# Interface edits in a minibinder against a Bacillales plasmid recombination protein

The starting design is an 87-residue minibinder modelled against a plasmid recombination protein from Bacillales. Its first helix lies across the target's strands, while its second strand forms backbone hydrogen bonds with the target.

Target sequence: SRVQKNSVVMYSNIITLSKEEADRMGETRTKHYFKTCKDYFSERFGEANVVSAKVHMDESAPHMHLHFIPVNHQGRLSALTAINRQAIHHIHDELTTHLCQQGFD

Starting binder sequence: QRRYLRVILDVPLRLHSGEIETLEVGTIMDANDIEESVEENAEALVKVAKRLGADVDIEKLKRELRKAYKKAVKDPERGVYKLNLLN

Folding the sequences together gives this model.
């Protein structure tokens, strides 16, 4: 059988707020929070590589399903798995910084 | 209360070129709402497949995702789940 060496890495994440945080912030600011998170991924990985970002507001705790391809900004799908994994390790700190810069805790 | 699991999927795709491209997909899914994860992941994967030049039967993809997620809930420390999309 043939061995296929090429693979593409995609990550499916859920970004959440507690019900208390969402209630405290209100609907408009909660939506801005999720958009700010999406904007970080778009800037970091390229807009074309944010495959989907869907916010669910009509459930108990609001959350966003975010699917992205952690490669460079040019939208290339490649086997740069080592870079992708390293980028994933830094996302939490970088996103936190981005959120603080945009006025969130 | 929500319970999230990390699930790694191998998603083999037959490209229009005839080649097979395997996606490695790292997912977080809600163990208490498998269907929401199946729906969201299937929609995203169809978009990626189209970008790669492949067509995927979304209903078959959902069935394979559901099987993988049910196994992952039962044994959450297991590794990669390969979806059976090529037969």
């Amino acid at each position: 059988s043939r061995v296929q060496k090429n693979s593409v890495v995609m990550y499916s994440n859920i970004i959440t707020l507690s019900k208390e945080e969402a209630d405290r912030m209100g609907e408009t600011r909660t939506k801005h929070y999720f958009k700010t998170c999406k904007d970080y991924f778009s800037e970091r990985f390229g807009e074309a590589n944010v495959v989907s970002a869907k916010v669910h507001m009509d459930e108990s705790a609001p959350h966003m399903h975010l699917h992205f391809i952690p490669v460079n900004h040019q939208g290339r799908l490649s086997a740069l798995t080592a870079i992708n994994r390293q980028a994933i390790h830094h996302i939490h700190d970088e996103l936190t910084t981005h959120l603080c810069q945009q006025g969130f805790d | 209360q929500r319970r999230y699991l990390r699930v790694i999927l191998d998603v083999p795709l037959r490209l229009h070129s005839g080649e097979i491209e395997t996606l490695e997909v790292g997912t977080i899914m809600d163990a208490n709402d498998i269907e929401e994860s199946v729906e969201e992941n299937a929609e995203a994967l169809v978009k990626v497949a189209k970008r790669l030049g492949a067509d995927v039967d979304i209903e078959k993809l959902k069935r394979e995702l559901r099987k993988a997620y049910k196994k992952a809930v039962k044994d959450p420390e297991r590794g990669v789940y390969k979806l059976n999309l090529l037969n």

Along the binder's helix, Glu36, Glu40 and Glu43 meet a patch formed by target Lys54, His56, His63 and His65. Binder Ala44, Leu45 and Val48 gather around target Met10, and binder Arg51 reaches target Ala48 and Asn49. In the binder's second strand, Gly26 pairs with the backbone of target Met10 and Ser12.

All structures and outcomes here come from computational prediction, with none measured in an assay.

## Round 1: Arg51Glu and Leu52Arg

Per the model, Arg51Glu with Leu52Arg probably lowers affinity for the target. Binder Arg51 hydrogen-bonds to target Asn49 and the Ala48 backbone and rests against target Ile69 and Leu77, whereas the shorter, acidic glutamate holds no lasting contact. The new Arg52 reaches target Val9, apparently without compensating, although the two effects cannot be separated. The starting design is retained.

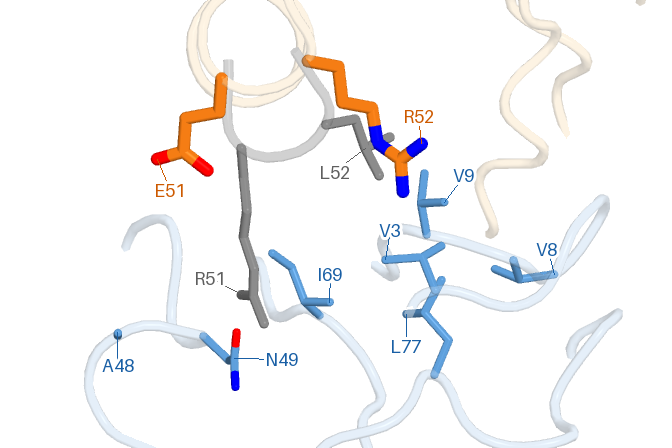
Arg51Glu and Leu52Arg, with old side chains in gray, new ones in orange and target residues, including Val9, Ala48, Asn49, Ile69 and Leu77, in blue. In every panel, a dashed line is a polar contact in that particular model; the text counts only contacts that most of the models share.

## Round 2: Arg6Pro

For Arg6Pro, the predicted verdict is neutral for binding. Neither residue makes a stable target contact from this site in the binder's first strand. Proline often disturbs strands but appears tolerated here. The edit is not kept.

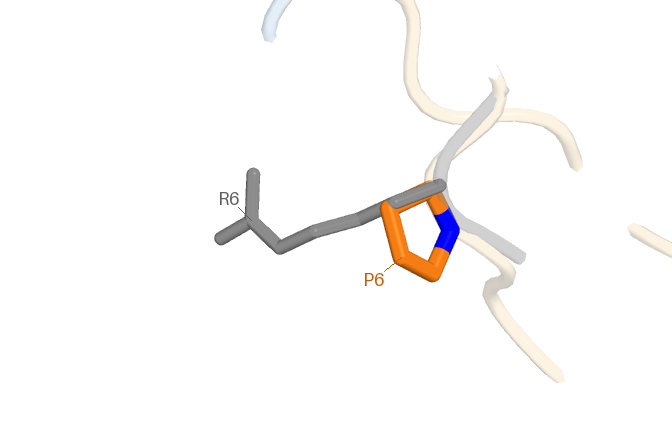
Arg6Pro, with no target residue near enough to be drawn.

## Round 3: Ala44Gly and Arg51Glu

Following Ala44Gly and Arg51Glu, the binder is expected to bind far less tightly. It can no longer be placed reliably on the target, so the new contacts are unknown. Glycine removes the methyl group that sits against target Met10 and His67 and may loosen the helix, while glutamate cannot donate arginine's hydrogen bonds. Either could contribute, and both are dropped.

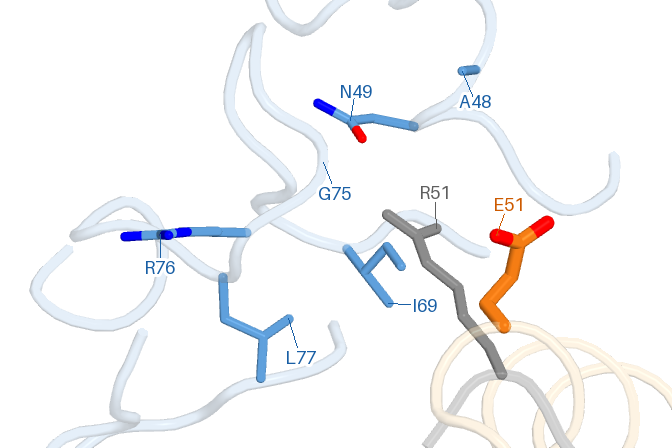
Arg51Glu beside target Ala48, Asn49, Ile69 and Leu77.

## Round 4: Glu21Ile and Glu24Gln

The variant with Glu21Ile and Glu24Gln shows essentially unchanged predicted binding. Both glutamates, in the binder's second strand, only graze the target. Ile21 now leans on target Asn6, Gln24 pairs with the backbone of target Val8 and Met10, and binder Thr22 extends the pairing. Binder Ala44, however, loses target Met10. The added contacts bring no evident net benefit, and the starting design stays.

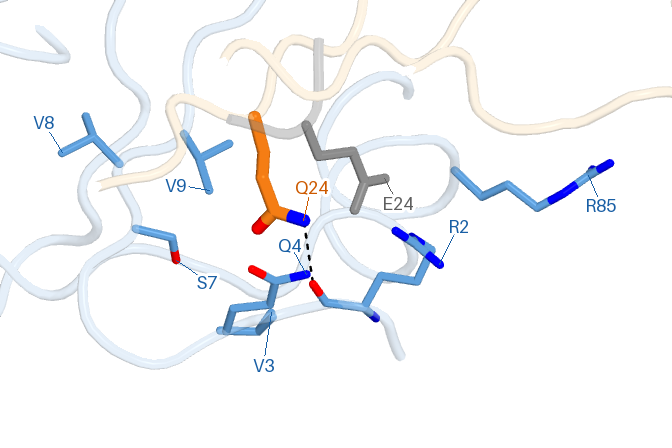
Glu24Gln with nearby target residues, including Ser7, Val8 and Val9.

## Round 5: Arg2Ser and Tyr4Arg

With Arg2Ser and Tyr4Arg, modelled recognition of the target is intact. In the binder's first strand, Tyr4 lies against target Ile14 and Thr16. Arg4 still touches Ile14 and hydrogen-bonds to its backbone and to Thr16, plausibly an even trade. Ser2 gives up only glancing contacts. Neither edit is kept.

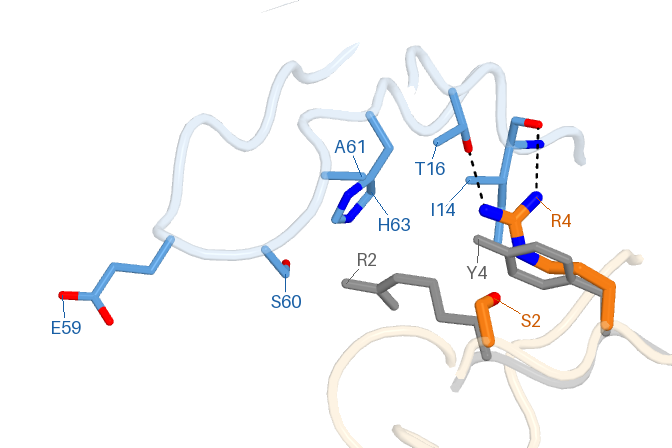
Tyr4Arg and Arg2Ser near target Ile14, Thr16, Ser60, Ala61 and His63.

## Round 6: Leu23Met and Lys47Phe

Per the model, Leu23Met with Lys47Phe probably lowers affinity. On the binder's second strand, Met23 gains a contact with target Val9, and on the helix, Phe47 rests on target Val51 as lysine does. These contacts do not explain the decline, and the pair is set aside.

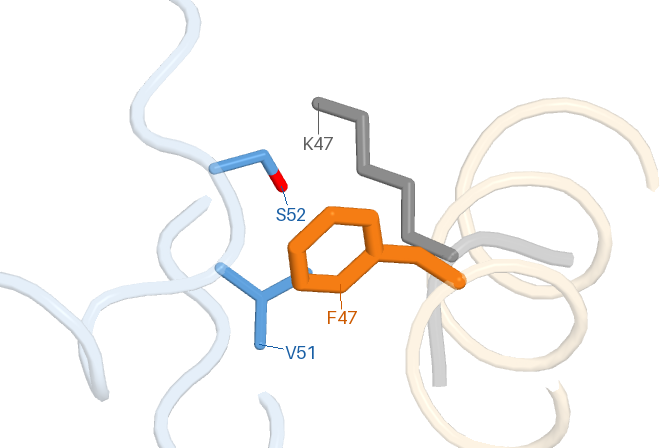
Lys47Phe beside target Val51 and Ser52.

## Round 7: Asp10Glu

Asp10Glu is predicted to be stabilizing for binding. The edit lengthens an acidic side chain in the binder's first strand, but neither form holds a target contact, and binder Asn41 loses its hydrogen bond to target His67. The contacts leave the gain unexplained. This variant becomes the best design so far.

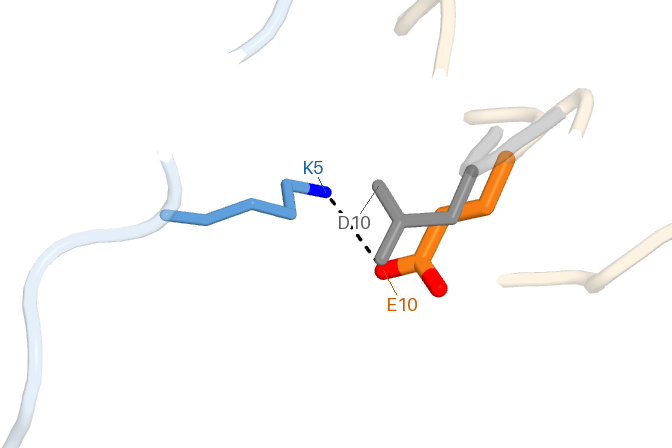
Asp10Glu with target Lys5.

## Round 8: Glu36Pro

Following Glu36Pro, the binder is expected to bind less tightly than the best design so far. Binder Glu36 lies against target His56 and hydrogen-bonds to target His63 and His65. Proline loses these contacts and may strain the helix, which seems to outweigh any relief from removing a negative charge near target Glu59. Binder Ile28 also loses its backbone bond to target Ser12. Glu36 stays.

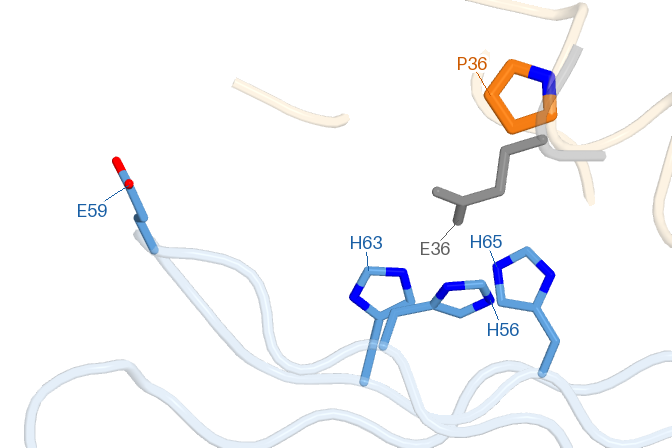
Glu36Pro among target His56, Glu59, His63 and His65.

## Round 9: Glu40Leu and Lys47Trp

The variant with Glu40Leu and Lys47Trp shows greatly reduced predicted binding, and no reliable bound arrangement emerges. Leucine cannot reproduce Glu40's salt bridge to target Lys54 or its hydrogen bond to target His56. Tryptophan puts a bulky ring where Lys47 touches target Val51 and bonds to its backbone. Lost polar contacts or crowding could be responsible, and neither edit is kept.

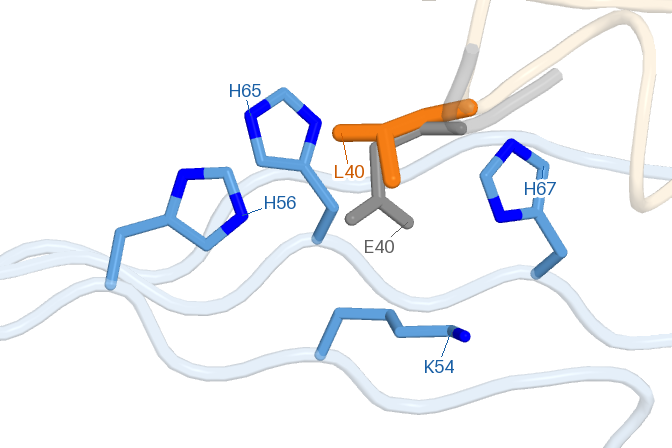
Glu40Leu with target Lys54, His56, His65 and His67.

## Round 10: Glu24Asp and Glu40Tyr

With Glu24Asp and Glu40Tyr, computed recognition of the target is poorer. Binder Tyr40 keeps a hydrogen bond to target His56 and lies against target Lys54, but cannot form the salt bridge. In the best design so far, Glu24 pairs with the backbone of target Val8 and Met10, whereas Asp24 pairs with target Val9, suggesting a shifted strand. Either change may matter, and both are dropped.

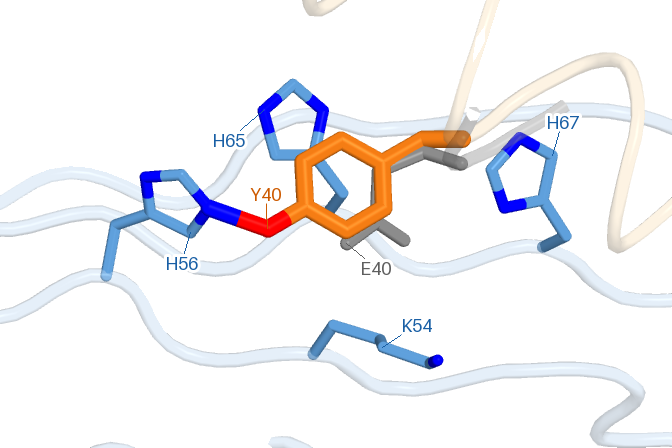
Glu40Tyr with target Lys54, His56, His65 and His67.

## Round 11: Arg6Phe and Gly26Pro

Per the model, Arg6Phe with Gly26Pro probably boosts affinity. Where binder Arg6 has no lasting partner, phenylalanine settles against target Asn84, Arg85 and Ile88. Pro26 gives up glycine's backbone bond to target Met10, keeps the bond to target Ser12, and fits its ring against target Val9, Tyr11 and Ile83. Binder Ile8 and Glu24 also reach Ile83.

Burial of this largely nonpolar surface is a likely reason, though the credit cannot be divided. Both edits join Asp10Glu in the best design so far.

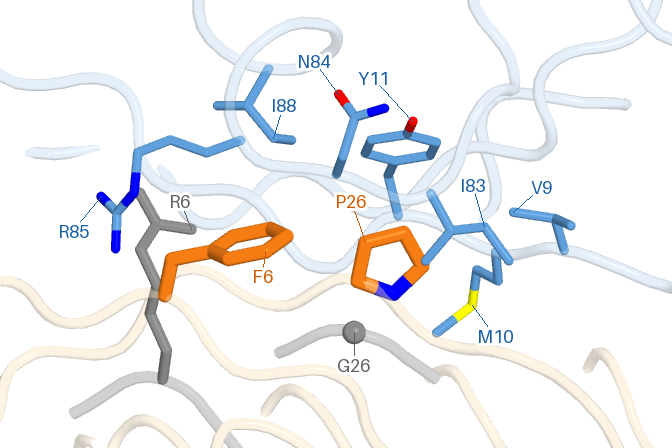
Gly26Pro and Arg6Phe with target Val9, Tyr11, Ile83, Asn84, Arg85 and Ile88.

## Round 12: Ser37His and Glu40Val

For Ser37His with Glu40Val, the predicted verdict is neutral. Binder His37 rests on target His65, which serine only brushes. Val40 loses the salt bridge to target Lys54 and the bond to target His56, but touches target His65 and His67. New packing may offset the lost polar contacts, so the salt bridge appears dispensable in this setting. The pair is not carried forward.

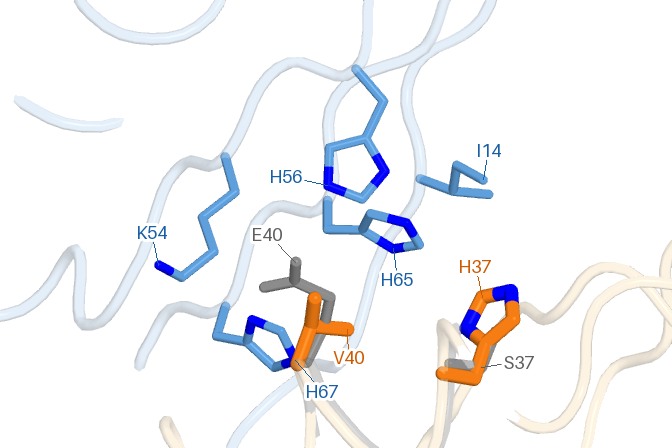
Glu40Val and Ser37His near target Ile14, Lys54, His56, His65 and His67.

## Round 13: Ala44Gln and Arg51Leu

Following Ala44Gln and Arg51Leu, the binder is expected to bind far less tightly. Gln44 trades alanine's contact with target Met10 for target Val51 and Ser52, while Leu51 loses the hydrogen bond to the target's Ala48 backbone. Binder Ile8 and Glu24 also part from target Ile83. A larger residue at 44, a lost anchor at 51, or both may shift the binder. Neither edit is kept.

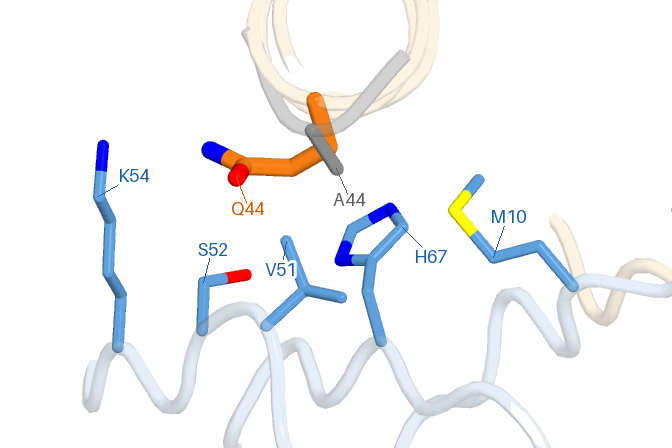
Ala44Gln among target Met10, Val51, Ser52, Lys54 and His67.

## Round 14: Glu21Ile

The Glu21Ile variant shows about the same predicted binding as the best design so far. Binder Glu21 only skims target Asn6, and isoleucine finds no stable partner, consistent with a peripheral site. Glu21 stays.

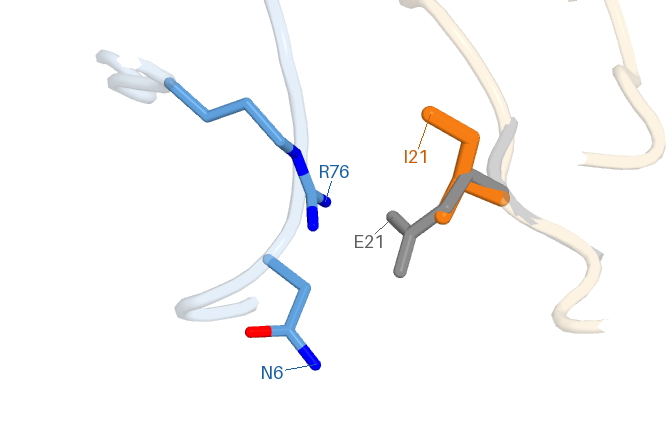
Glu21Ile with target Asn6 and Arg76.

## Round 15: Pro26Ile

In the Pro26Ile variant, modelled recognition of the target is poorer. Isoleucine restores the backbone bond to target Met10 and still touches target Tyr11 and Ile83, but loses target Val9. Binder Phe6 also leaves target Ile88. Binder Thr27 and Asn41 gain hydrogen bonds to target Ser12, so proline's shape or rigidity may matter more here than extra bonds. Pro26 is retained.

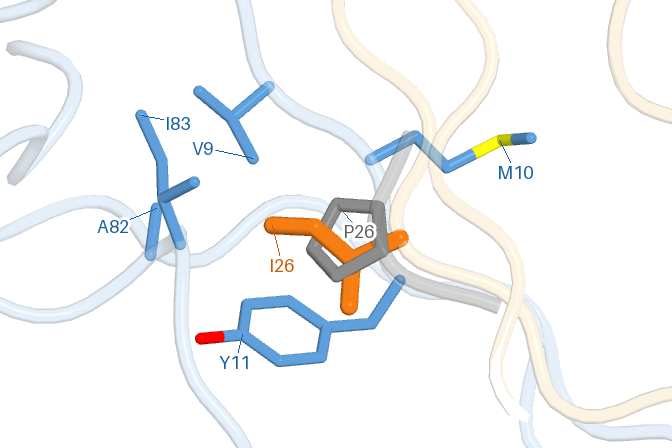
Pro26Ile beside target Val9, Met10, Tyr11 and Ile83.

## Round 16: Leu23Ile

Per the model, Leu23Ile probably lowers affinity sharply. The side chain moves from target Val8 to Val9, binder Glu24 exchanges its backbone bond to target Val8 for one to Ser7, and binder Phe6 loses target Asn84 and Ile88. Branching closer to the backbone may alter the strand pairing, which would explain a large effect from swapping isomers. Leu23 stays.

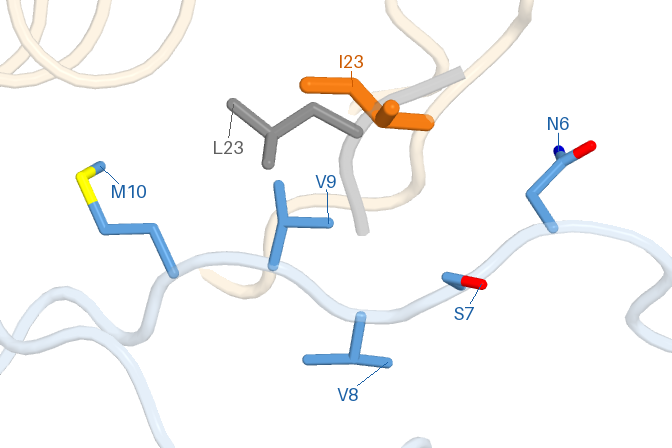
Leu23Ile alongside target Asn6 through Met10.

## Round 17: Glu24Gln and Ser37His

Glu24Gln with Ser37His is predicted to be stabilizing for binding. Gln24 removes a charge while preserving the backbone bonds to target Val8 and Met10 and the contact with target Ile83. His37 adds packing against target His65, although binder Phe6 loses target Ile88.

The histidine contact is a plausible contributor, but neither edit is tested alone, and each appears earlier in a neutral pair. Both enter the best design so far.

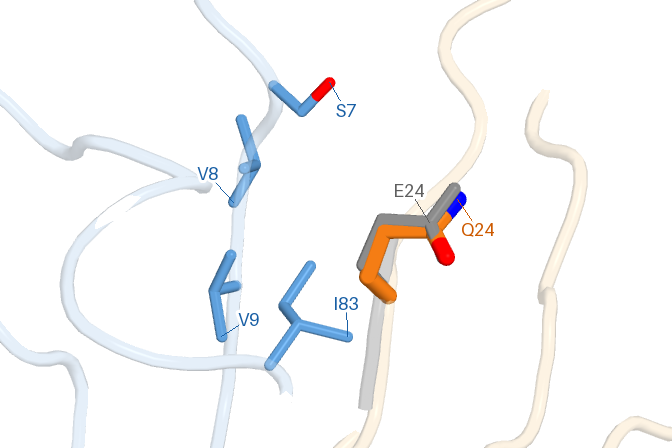
Glu24Gln with target Ser7, Val8, Val9 and Ile83.

## Round 18: Thr27Phe

Following Thr27Phe, the binder is expected to bind less tightly. Both residues sit against target Ser12 from the second strand, and the variant even regains hydrogen bonds from binder Asn41 to target Ser12 and His67. A large ring may suit this small polar neighbor poorly, but the contacts do not establish a cause. Thr27 stays.

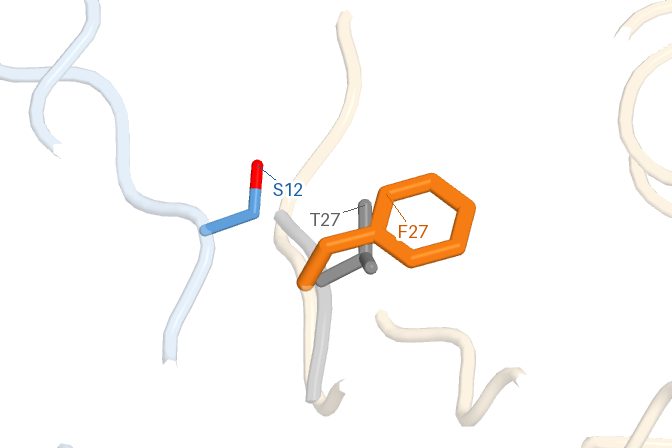
Thr27Phe beside target Ser12.

## Round 19: Ile28Glu

The Ile28Glu variant shows essentially unchanged predicted binding. Both residues pair with the backbone of target Ser12 and touch target Ile88. Glutamate replaces packing against target Ile14 with hydrogen bonds to that residue's backbone and to target Asn13 and His92. The cost of drawing a charge out of water may cancel the benefit. The edit is not kept.

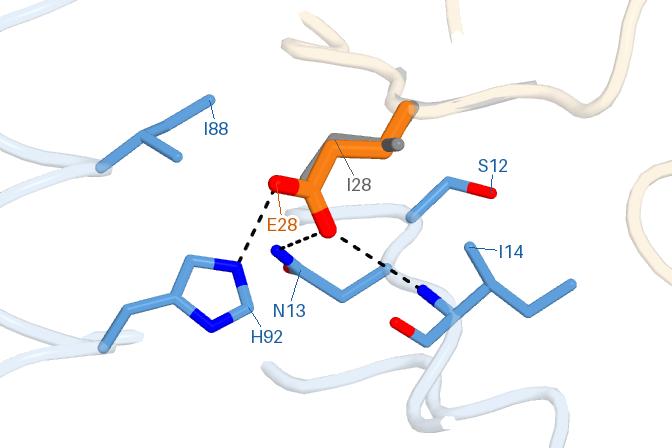
Ile28Glu among target Ser12, Asn13, Ile14, Ile88 and His92.

## The design with Arg6Phe, Asp10Glu, Glu24Gln, Gly26Pro and Ser37His

The best design overall combines the edits of rounds 7, 11 and 17. Its predicted binding is far better than that of the starting design, and its interface is modelled with confidence.

Final binder sequence: QRRYLFVILEVPLRLHSGEIETLQVPTIMDANDIEEHVEENAEALVKVAKRLGADVDIEKLKRELRKAYKKAVKDPERGVYKLNLLN

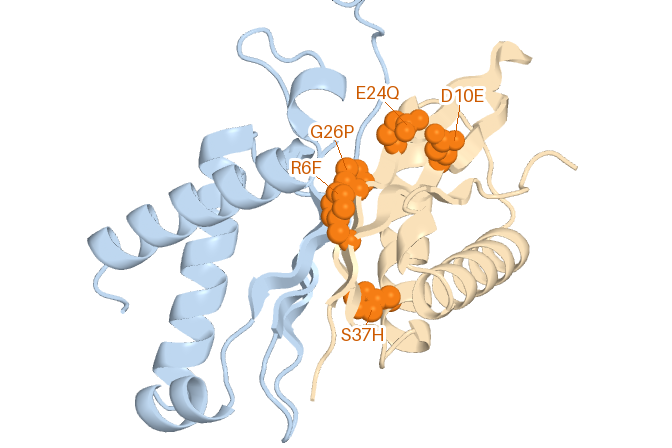
The final complex, with the target in pale blue, the binder in pale orange and side chains that differ from the start as orange spheres.

The predictions favor a binder whose second strand pairs with the backbone of target Val8, Met10 and Ser12 through positions 24, 26 and 28. They prefer leucine to isoleucine at binder position 23, proline to isoleucine at 26 and threonine to phenylalanine at 27. Position 28 accepts isoleucine or glutamate. Binder Phe6 and Pro26 together extend nonpolar packing toward target Ile83 and the adjoining helix, and binder Glu10 is preferred for reasons the contacts do not reveal.

On the binder's helix, the predictions favor a hydrogen-bonding Glu36 facing the target's histidines, and His37 when accompanied by Gln24. They also support keeping a small Ala44 in the nonpolar cluster around target Met10, and the long hydrogen-bond donors Lys47 and Arg51, though this evidence comes from paired edits. Binder Glu40 suits target Lys54, yet valine is tolerated there alongside His37. The changes to avoid, on these predictions, are proline at 36, substitutions that shift the strand pairing, and combinations that replace Ala44, remove Arg51 or put an aromatic ring at 47.